User: My target is FabG, the 3-oxoacyl-[acyl-carrier-protein] reductase of fatty acid synthesis, from Cyanophyceae. The sequence may cover just one domain.

Target: MFTEILAQEIGDRGITVNTLLPGPTTPGMFDNMPNEVHEAAANSSPFKWIGRSEDIADVVAFLVSDKARWITAQHIVVNGGANM

Starting minibinder, 94 residues: SPFIRFRFDDNLRIVYDEDDAGAFEPLVVRSDDRFNIVTIKAPKGDFNFDDLVEAVFKRLRPFITKEGDFYISVQEDGDFLILRIARRRRDDDR

The two are predicted to dock like this:
Amino acid sequence: MFTEILAQEIGDRGITVNTLLPGPTTPGMFDNMPNEVHEAAANSSPFKWIGRSEDIADVVAFLVSDKARWITAQHIVVNGGANM
Amino acid sequence: SPFIRFRFDDNLRIVYDEDDAGAFEPLVVRSDDRFNIVTIKAPKGDFNFDDLVEAVFKRLRPFITKEGDFYISVQEDGDFLILRIARRRRDDDR
Repeated sequence: MFTEILAQEIGDRGITVNTLLPGPTTPGMFDNMPNEVHEAAANSSPFKWIGRSEDIADVVAFLVSDKARWITAQHIVVNGGANM
Repeated sequence: SPFIRFRFDDNLRIVYDEDDAGAFEPLVVRSDDRFNIVTIKAPKGDFNFDDLVEAVFKRLRPFITKEGDFYISVQEDGDFLILRIARRRRDDDR
């Protein structure tokens, strides 16, 4: 709602507005978890590994670049396809 | 202030704005500026937000040539942290 409203209001200035919804990353999930919980989290993704802060940051860098100029008003889940 | 705003000096070093009033809450963009804006909304317990902020800075740092090229703010909202990144669009990018 907020993302779409702001994107609508300022889009005529050539401004894009998007929201990222990241999945859990390492470190974070792994700090106090047993290996079995680790493996279950990794297995929830078709990639079979848990993302890192860099995986989220790469998407941020793309979305703020001019190459993403036709992407606006979006909610983008970045979780390696987890729990699909 | 519920916001921490980061900016870069002429030597591309990170400085804090002590008078930061959350320049992008509620995501206000100044009328004459062009920006690409990304919001990250993340549960506090699921992330090391310092590592996320550092990873974002590492990716953006090569594109920062002067103050005002990027604005980054962090806000707490209940059980979530909100990270907002705004990049000033360059007219000569094609």

Where does the binder sit?

Advisor: Its third strand pairs with the target strand running from Thr16 to Pro22, and its helix lies against the target helix spanning Ser53 to Val64. Every structure and binding effect discussed here is predicted by computation, not measured. Each candidate is built on, and compared with, the best design so far, called the parent.

User: Leu27, in the binder's second strand, has no lasting target contact. Is Leu27Ile worth synthesizing for tighter binding?

Advisor: Probably not; predicted binding looks unchanged. The pose shifts, but isoleucine finds no steady partner either.

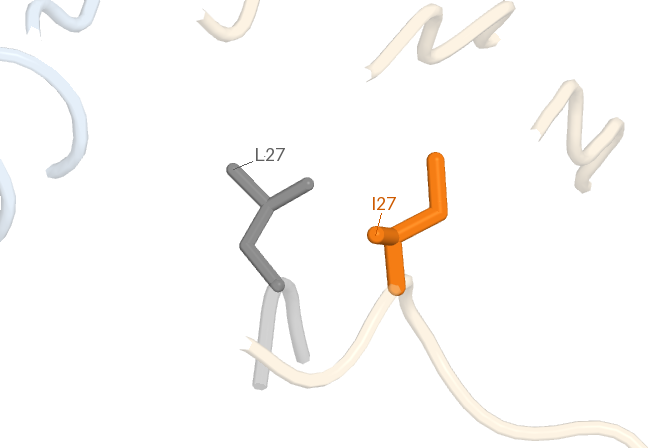
Leu27Ile, with the old side chain gray and the new one orange; target residues, blue elsewhere, are too distant to appear. In every panel, a dashed line is a polar contact in that particular model; a bond that most other predictions lack is treated as absent in the text.

User: The binder's helical Val56 rests against target Ala57 and Val60. Does Val56Ile leave binding better or worse?

Advisor: Better, by prediction, so this becomes the parent. Isoleucine keeps both partners, the pose shifts, and binder Asn36 gains a hydrogen bond to the backbone of target Thr16. The extra carbon probably fills this hydrophobic patch more snugly.

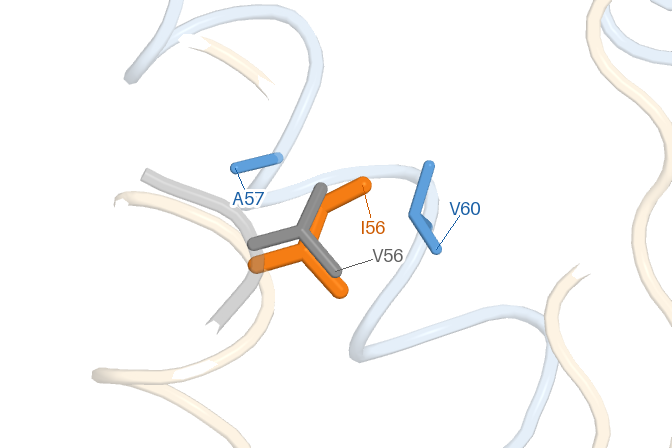
Val56Ile beside target Ala57 and Val60.

User: Binder loop residue Phe47 lies on target Pro22 and Thr25. Evaluate Phe47Trp: better binder, worse binder, or equivalent?

Advisor: A worse binder, as modelled. Tryptophan keeps those contacts and also reaches target Ile56, but its larger ring may be awkward to accommodate.

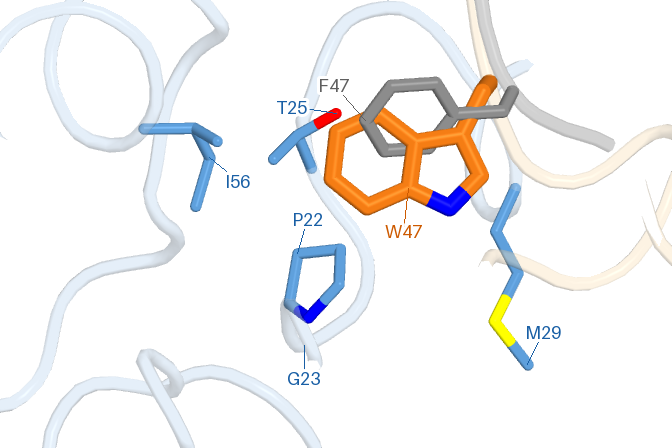
Phe47Trp among target Pro22, Thr25, Met29 and Ile56.

User: Binder Ala55, in the helix, touches target Ser53, while terminal Arg94 has no steady partner. I need something at least as good as the parent. Does Ala55Val/Arg94Phe clear that bar?

Advisor: No, it is predicted to fall far short. Valine contacts target Ser53, Glu54 and Ala57, and phenylalanine grazes target Arg69. A branched side chain may crowd the two helices, though neither change can be blamed alone.

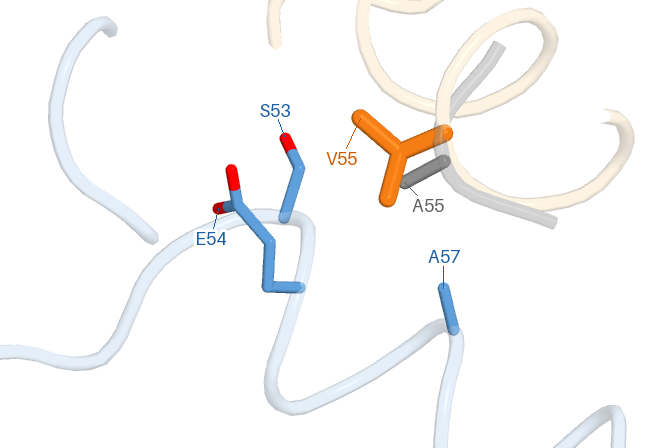
Ala55Val with target Ser53, Glu54 and Ala57.

User: Leu52, in the binder's helix, nestles against target Ser53 and Ile56. Characterise the outcome of Leu52Lys.

Advisor: Severely impaired binding is predicted. The candidate has no reliable pose, so its contacts cannot be described. A charge is probably unwelcome where leucine covers hydrophobic surface.

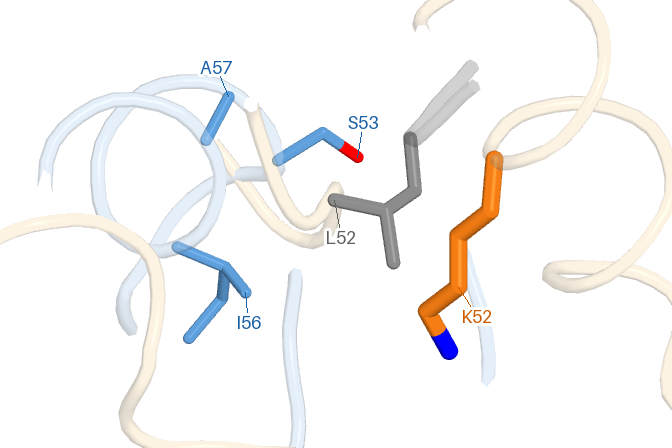
Leu52Lys overlaid on the parent's pose, with target Ser53, Ile56 and Ala57.

User: Arg87, in the binder's fifth strand, leans on target Val64. Is Arg87Leu worth making for tighter binding?

Advisor: Probably not; computed binding stays about level. Leucine touches the same valine, suggesting that this contact needs only a stretch of hydrocarbon.

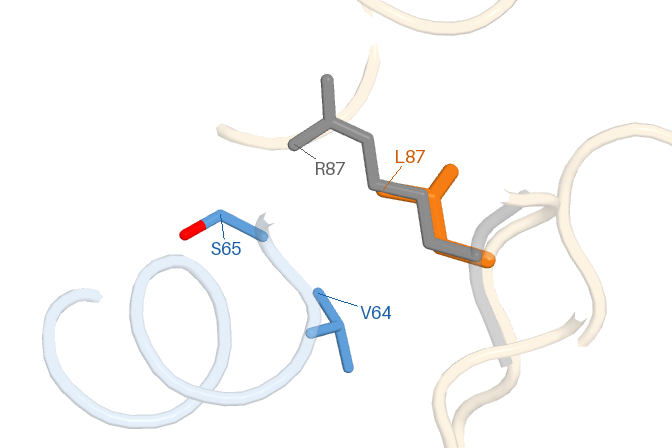
Arg87Leu near target Val64 and Ser65.

User: Asp93, in the binder's tail, just brushes target Asp66. Tell me whether Asp93Leu binds better or worse.

Advisor: Better, in the prediction, and the change is carried forward. Leucine settles against Asp66, plausibly replacing repulsion between two acids with useful packing. Binder Arg34 now touches target Arg13, and binder Phe35 and Asn36 gain hydrogen bonds to target Thr16 and Asp66, respectively. Binder Arg89 loses its salt bridge to Asp66, and Asn36 its bond to the Thr16 backbone.

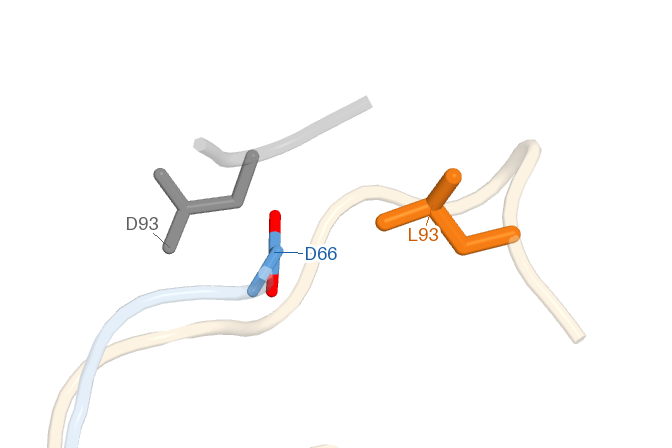
Asp93Leu beside target Asp66.

User: The binder's helical Leu60 covers target Ala61 and Val64. Is Leu60Lys better, worse, or equivalent?

Advisor: A far worse binder, by prediction. Lysine holds no steady target contact, and binder Arg59 loses target Ala61, although contacts appear elsewhere. This nonpolar patch probably cannot compensate a charged group for leaving water.

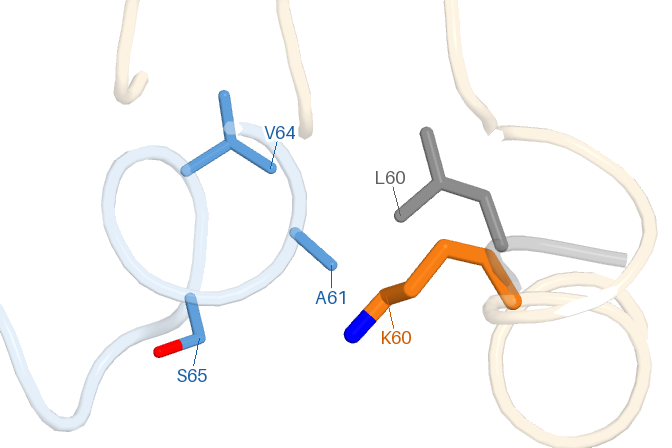
Leu60Lys with target Ala61, Val64 and Ser65.

User: Asn36, on the binder's pairing strand, hydrogen-bonds to target Thr16, Asp66 and the Val64 backbone. Does Asn36Gln at least match the parent?

Advisor: No, its predicted binding falls short. Glutamine still touches target Thr16 and Val64, but trades those hydrogen bonds for one to the backbone of target Ser65. It seems too long to place its amide where asparagine does.

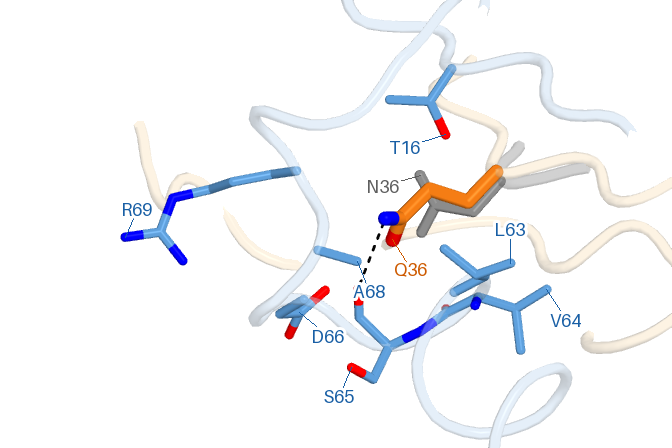
Asn36Gln among target Thr16, Val64, Ser65 and Asp66.

User: Val29, in the binder's second strand, meets target Leu6. How would you characterise Val29Asn?

Advisor: Essentially unchanged binding, as computed. Asparagine leaves Leu6 and skims target Arg13. New backbone hydrogen bonds, from binder Val28 to target Arg13 and binder Gly45 to target Met29, may offset the lost packing.

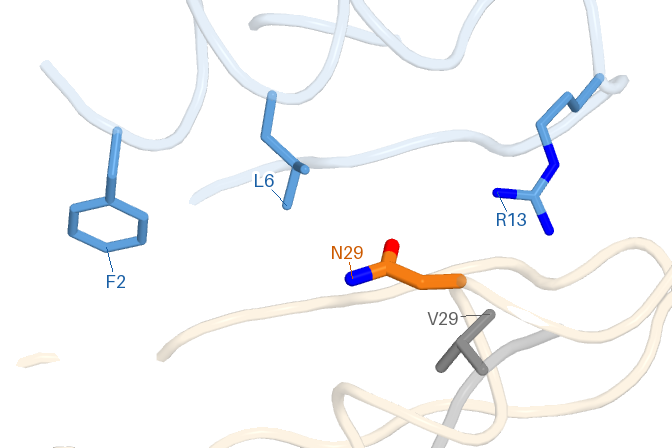
Val29Asn with target Phe2, Leu6 and Arg13.

User: Binder Phe47 sits on target Pro22 and Thr25, while Phe49, in the binder's helix, has no regular target contact. Is Phe47Val/Phe49Ala worth synthesizing for tighter binding?

Advisor: Yes, likely worth it: predicted binding improves, and both changes enter the parent. Valine touches only Pro22, and alanine makes no steady contact, so the contacts don't explain the gain. Given the tryptophan result, less bulk at position 47 may help, but neither change is isolated here.

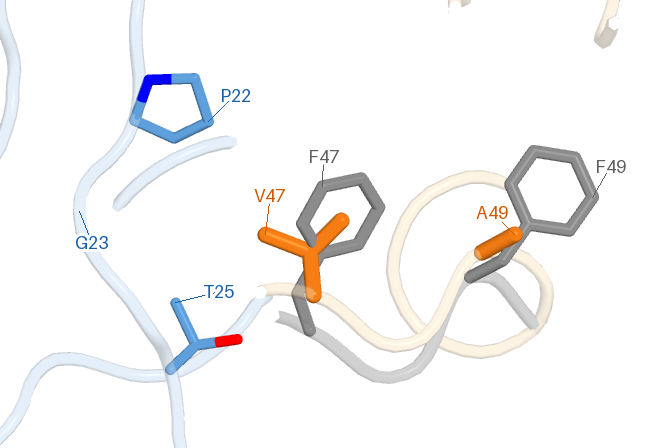
Phe47Val/Phe49Ala with target Pro22, Gly23 and Thr25.

User: Binder loop residue Gly45 scarcely reaches target Met29. Does Gly45Tyr bind better or worse?

Advisor: Neither; modelled binding looks about equal. Despite its ring, tyrosine only grazes Met29, apparently finding little surface to cover.

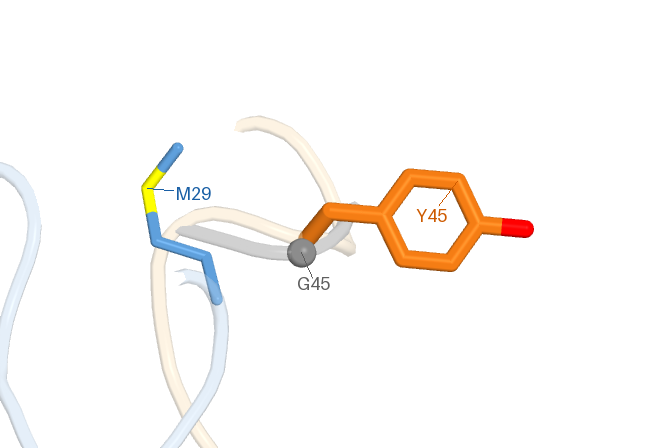
Gly45Tyr near target Met29.

User: Evaluate Gly45Leu at that same glancing contact: better, worse, or equivalent?

Advisor: Equivalent, by prediction, so glycine stays. Leucine also just skims target Met29, and binder Val47 loses target Pro22. Position 45 seems too peripheral to reward either larger side chain.

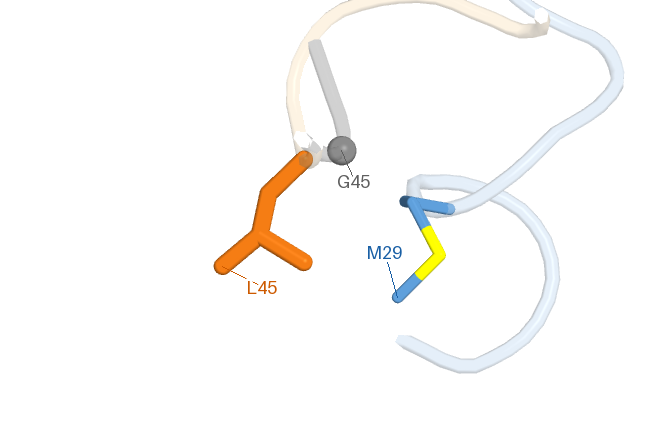
Gly45Leu near target Met29.

User: Binder loop residue Asp46 touches target Pro24 and shares a backbone hydrogen bond with target Thr25; binder Arg87 rests on target Val64. Is Asp46Leu/Arg87Tyr at least as good as the parent?

Advisor: No, it is expected to bind much more weakly. Both positions keep their contacts, and leucine adds target Gly23. However, the hydrogen bonds from binder Phe35 to target Thr16 and binder Asn36 to target Asp66 disappear. Disturbing that end of the pairing strand may be the cost, and either change could be responsible.

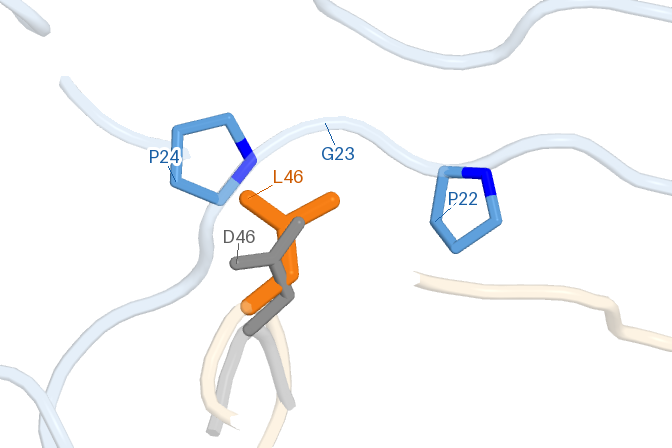
Asp46Leu with target Pro22, Gly23 and Pro24.

User: Phe8, in a binder loop, contacts target Ile10. Characterise the outcome of Phe8Tyr.

Advisor: Predicted binding is about the same. Tyrosine makes no lasting target contact, which suggests that the contact with Ile10 contributes little.

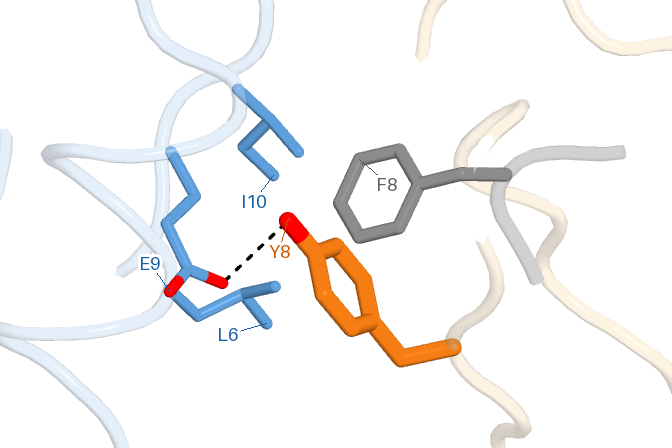
Phe8Tyr with target Leu6, Glu9 and Ile10.

User: Leu12, in the binder's first strand, has no consistent target partner. Is Leu12Asp worth making for tighter binding?

Advisor: Probably not; computed binding hardly moves. Aspartate also stays off the target, which likely explains why a charge is tolerated here.

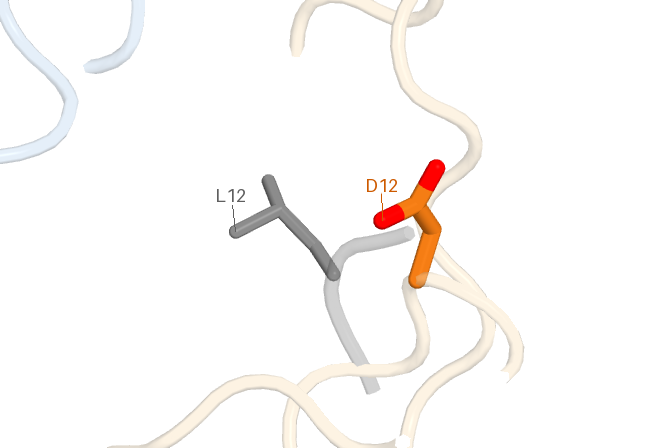
Leu12Asp, with no target residue near enough to show.

User: Binder Arg34, just before the pairing strand, lies against target Arg13 and Gly14. Is binding better or worse with Arg34Met?

Advisor: Worse, as modelled. Methionine only brushes target Arg13 and Ile15. Binder Phe35 and Asn36 again lose their respective hydrogen bonds to target Thr16 and Asp66. Arginine may help seat this end of the strand, despite having a like charge nearby.

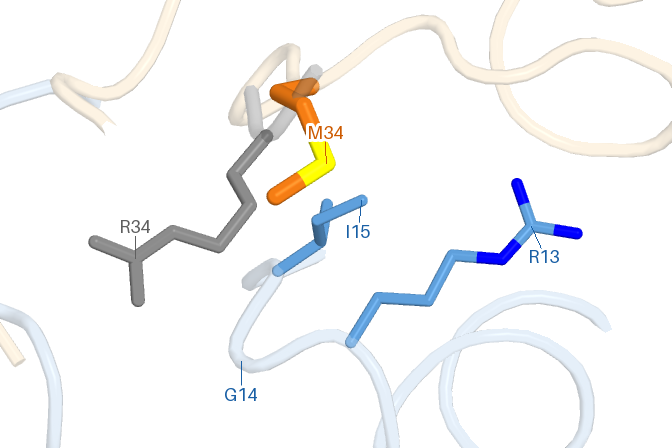
Arg34Met with target Arg13, Gly14 and Ile15.

User: Binder loop residue Ser31 hydrogen-bonds through its backbone to target Arg13, and binder Ile37 pairs with target Thr16 and Asn18. Does Ser31Pro/Ile37Glu meet the parent's standard?

Advisor: Yes, it roughly matches it in predicted binding, though the parent stays. Proline and glutamate preserve those bonds, presumably because they involve the binder's main chain.

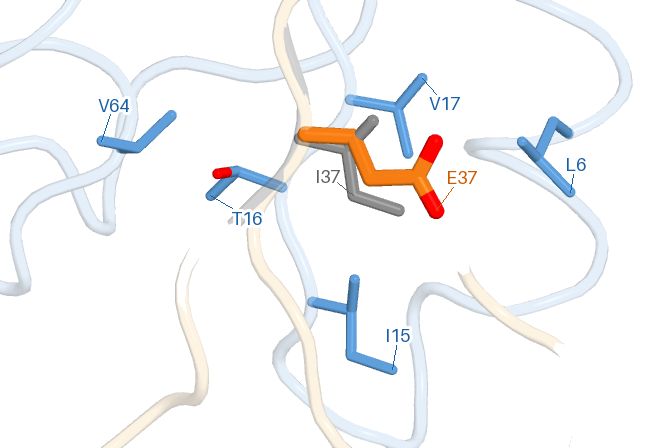
Ile37Glu with target Leu6, Ile15, Thr16 and Val17.

User: Ile85, in the binder's fifth strand, presses on target Val60. Does Ile85Leu clear the same bar?

Advisor: Yes, it is predicted to match the parent, without replacing it. Leucine keeps the Val60 contact, so either hydrophobic shape seems adequate.

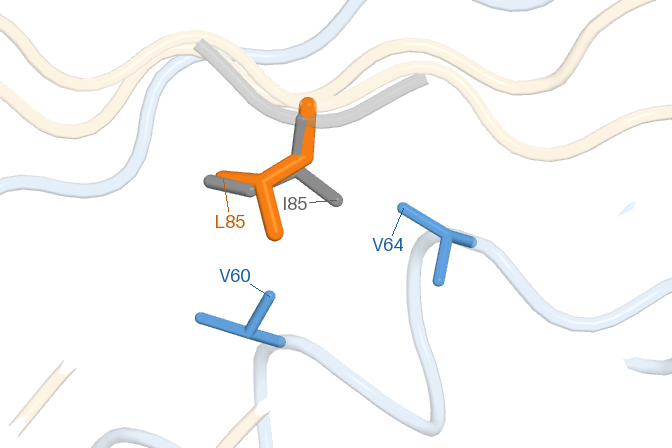
Ile85Leu with target Val60 and Val64.

User: Which design comes out best overall?

Advisor: The one carrying Phe47Val/Phe49Ala/Val56Ile/Asp93Leu. It is predicted to bind far better than the starting design, with a confidently modelled interface.

Final sequence: SPFIRFRFDDNLRIVYDEDDAGAFEPLVVRSDDRFNIVTIKAPKGDVNADDLVEAIFKRLRPFITKEGDFYISVQEDGDFLILRIARRRRDDLR

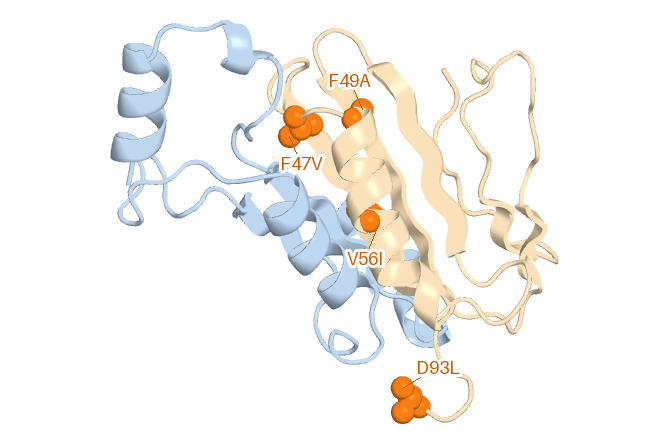
The final complex, with the target pale blue, the binder pale orange and the side chains that differ from the start as orange spheres.

User: What does this target want from a binder?

Advisor: The predictions favor a paired strand backed by hydrophobic packing. Binder Phe35, Ile37, Thr39 and Lys41 make backbone hydrogen bonds with target Thr16, Asn18 and Leu20. At the start of that strand, the binder does better with asparagine than glutamine at 36, and with arginine than methionine at 34.

Against the target helix, the predictions favor aliphatic side chains: binder Leu52, Ile56 and Leu60, alongside Val38, Ile40 and either isoleucine or leucine at 85. Binder Arg59 adds a salt bridge to target Asp58. Near target Asp66, leucine is preferred to aspartate at binder position 93, and the smaller Val47 and Ala49 are favored as a pair.

They argue against lysine at binder positions 52 or 60, tryptophan at 47, and the combinations Ala55Val/Arg94Phe and Asp46Leu/Arg87Tyr. The changes tried at peripheral positions 8, 12, 27, 29 and 45 make little predicted difference. Above all, they appear to favor side chains that fit while preserving the strand's hydrogen bonds, since touching more of the target does not by itself improve modelled binding.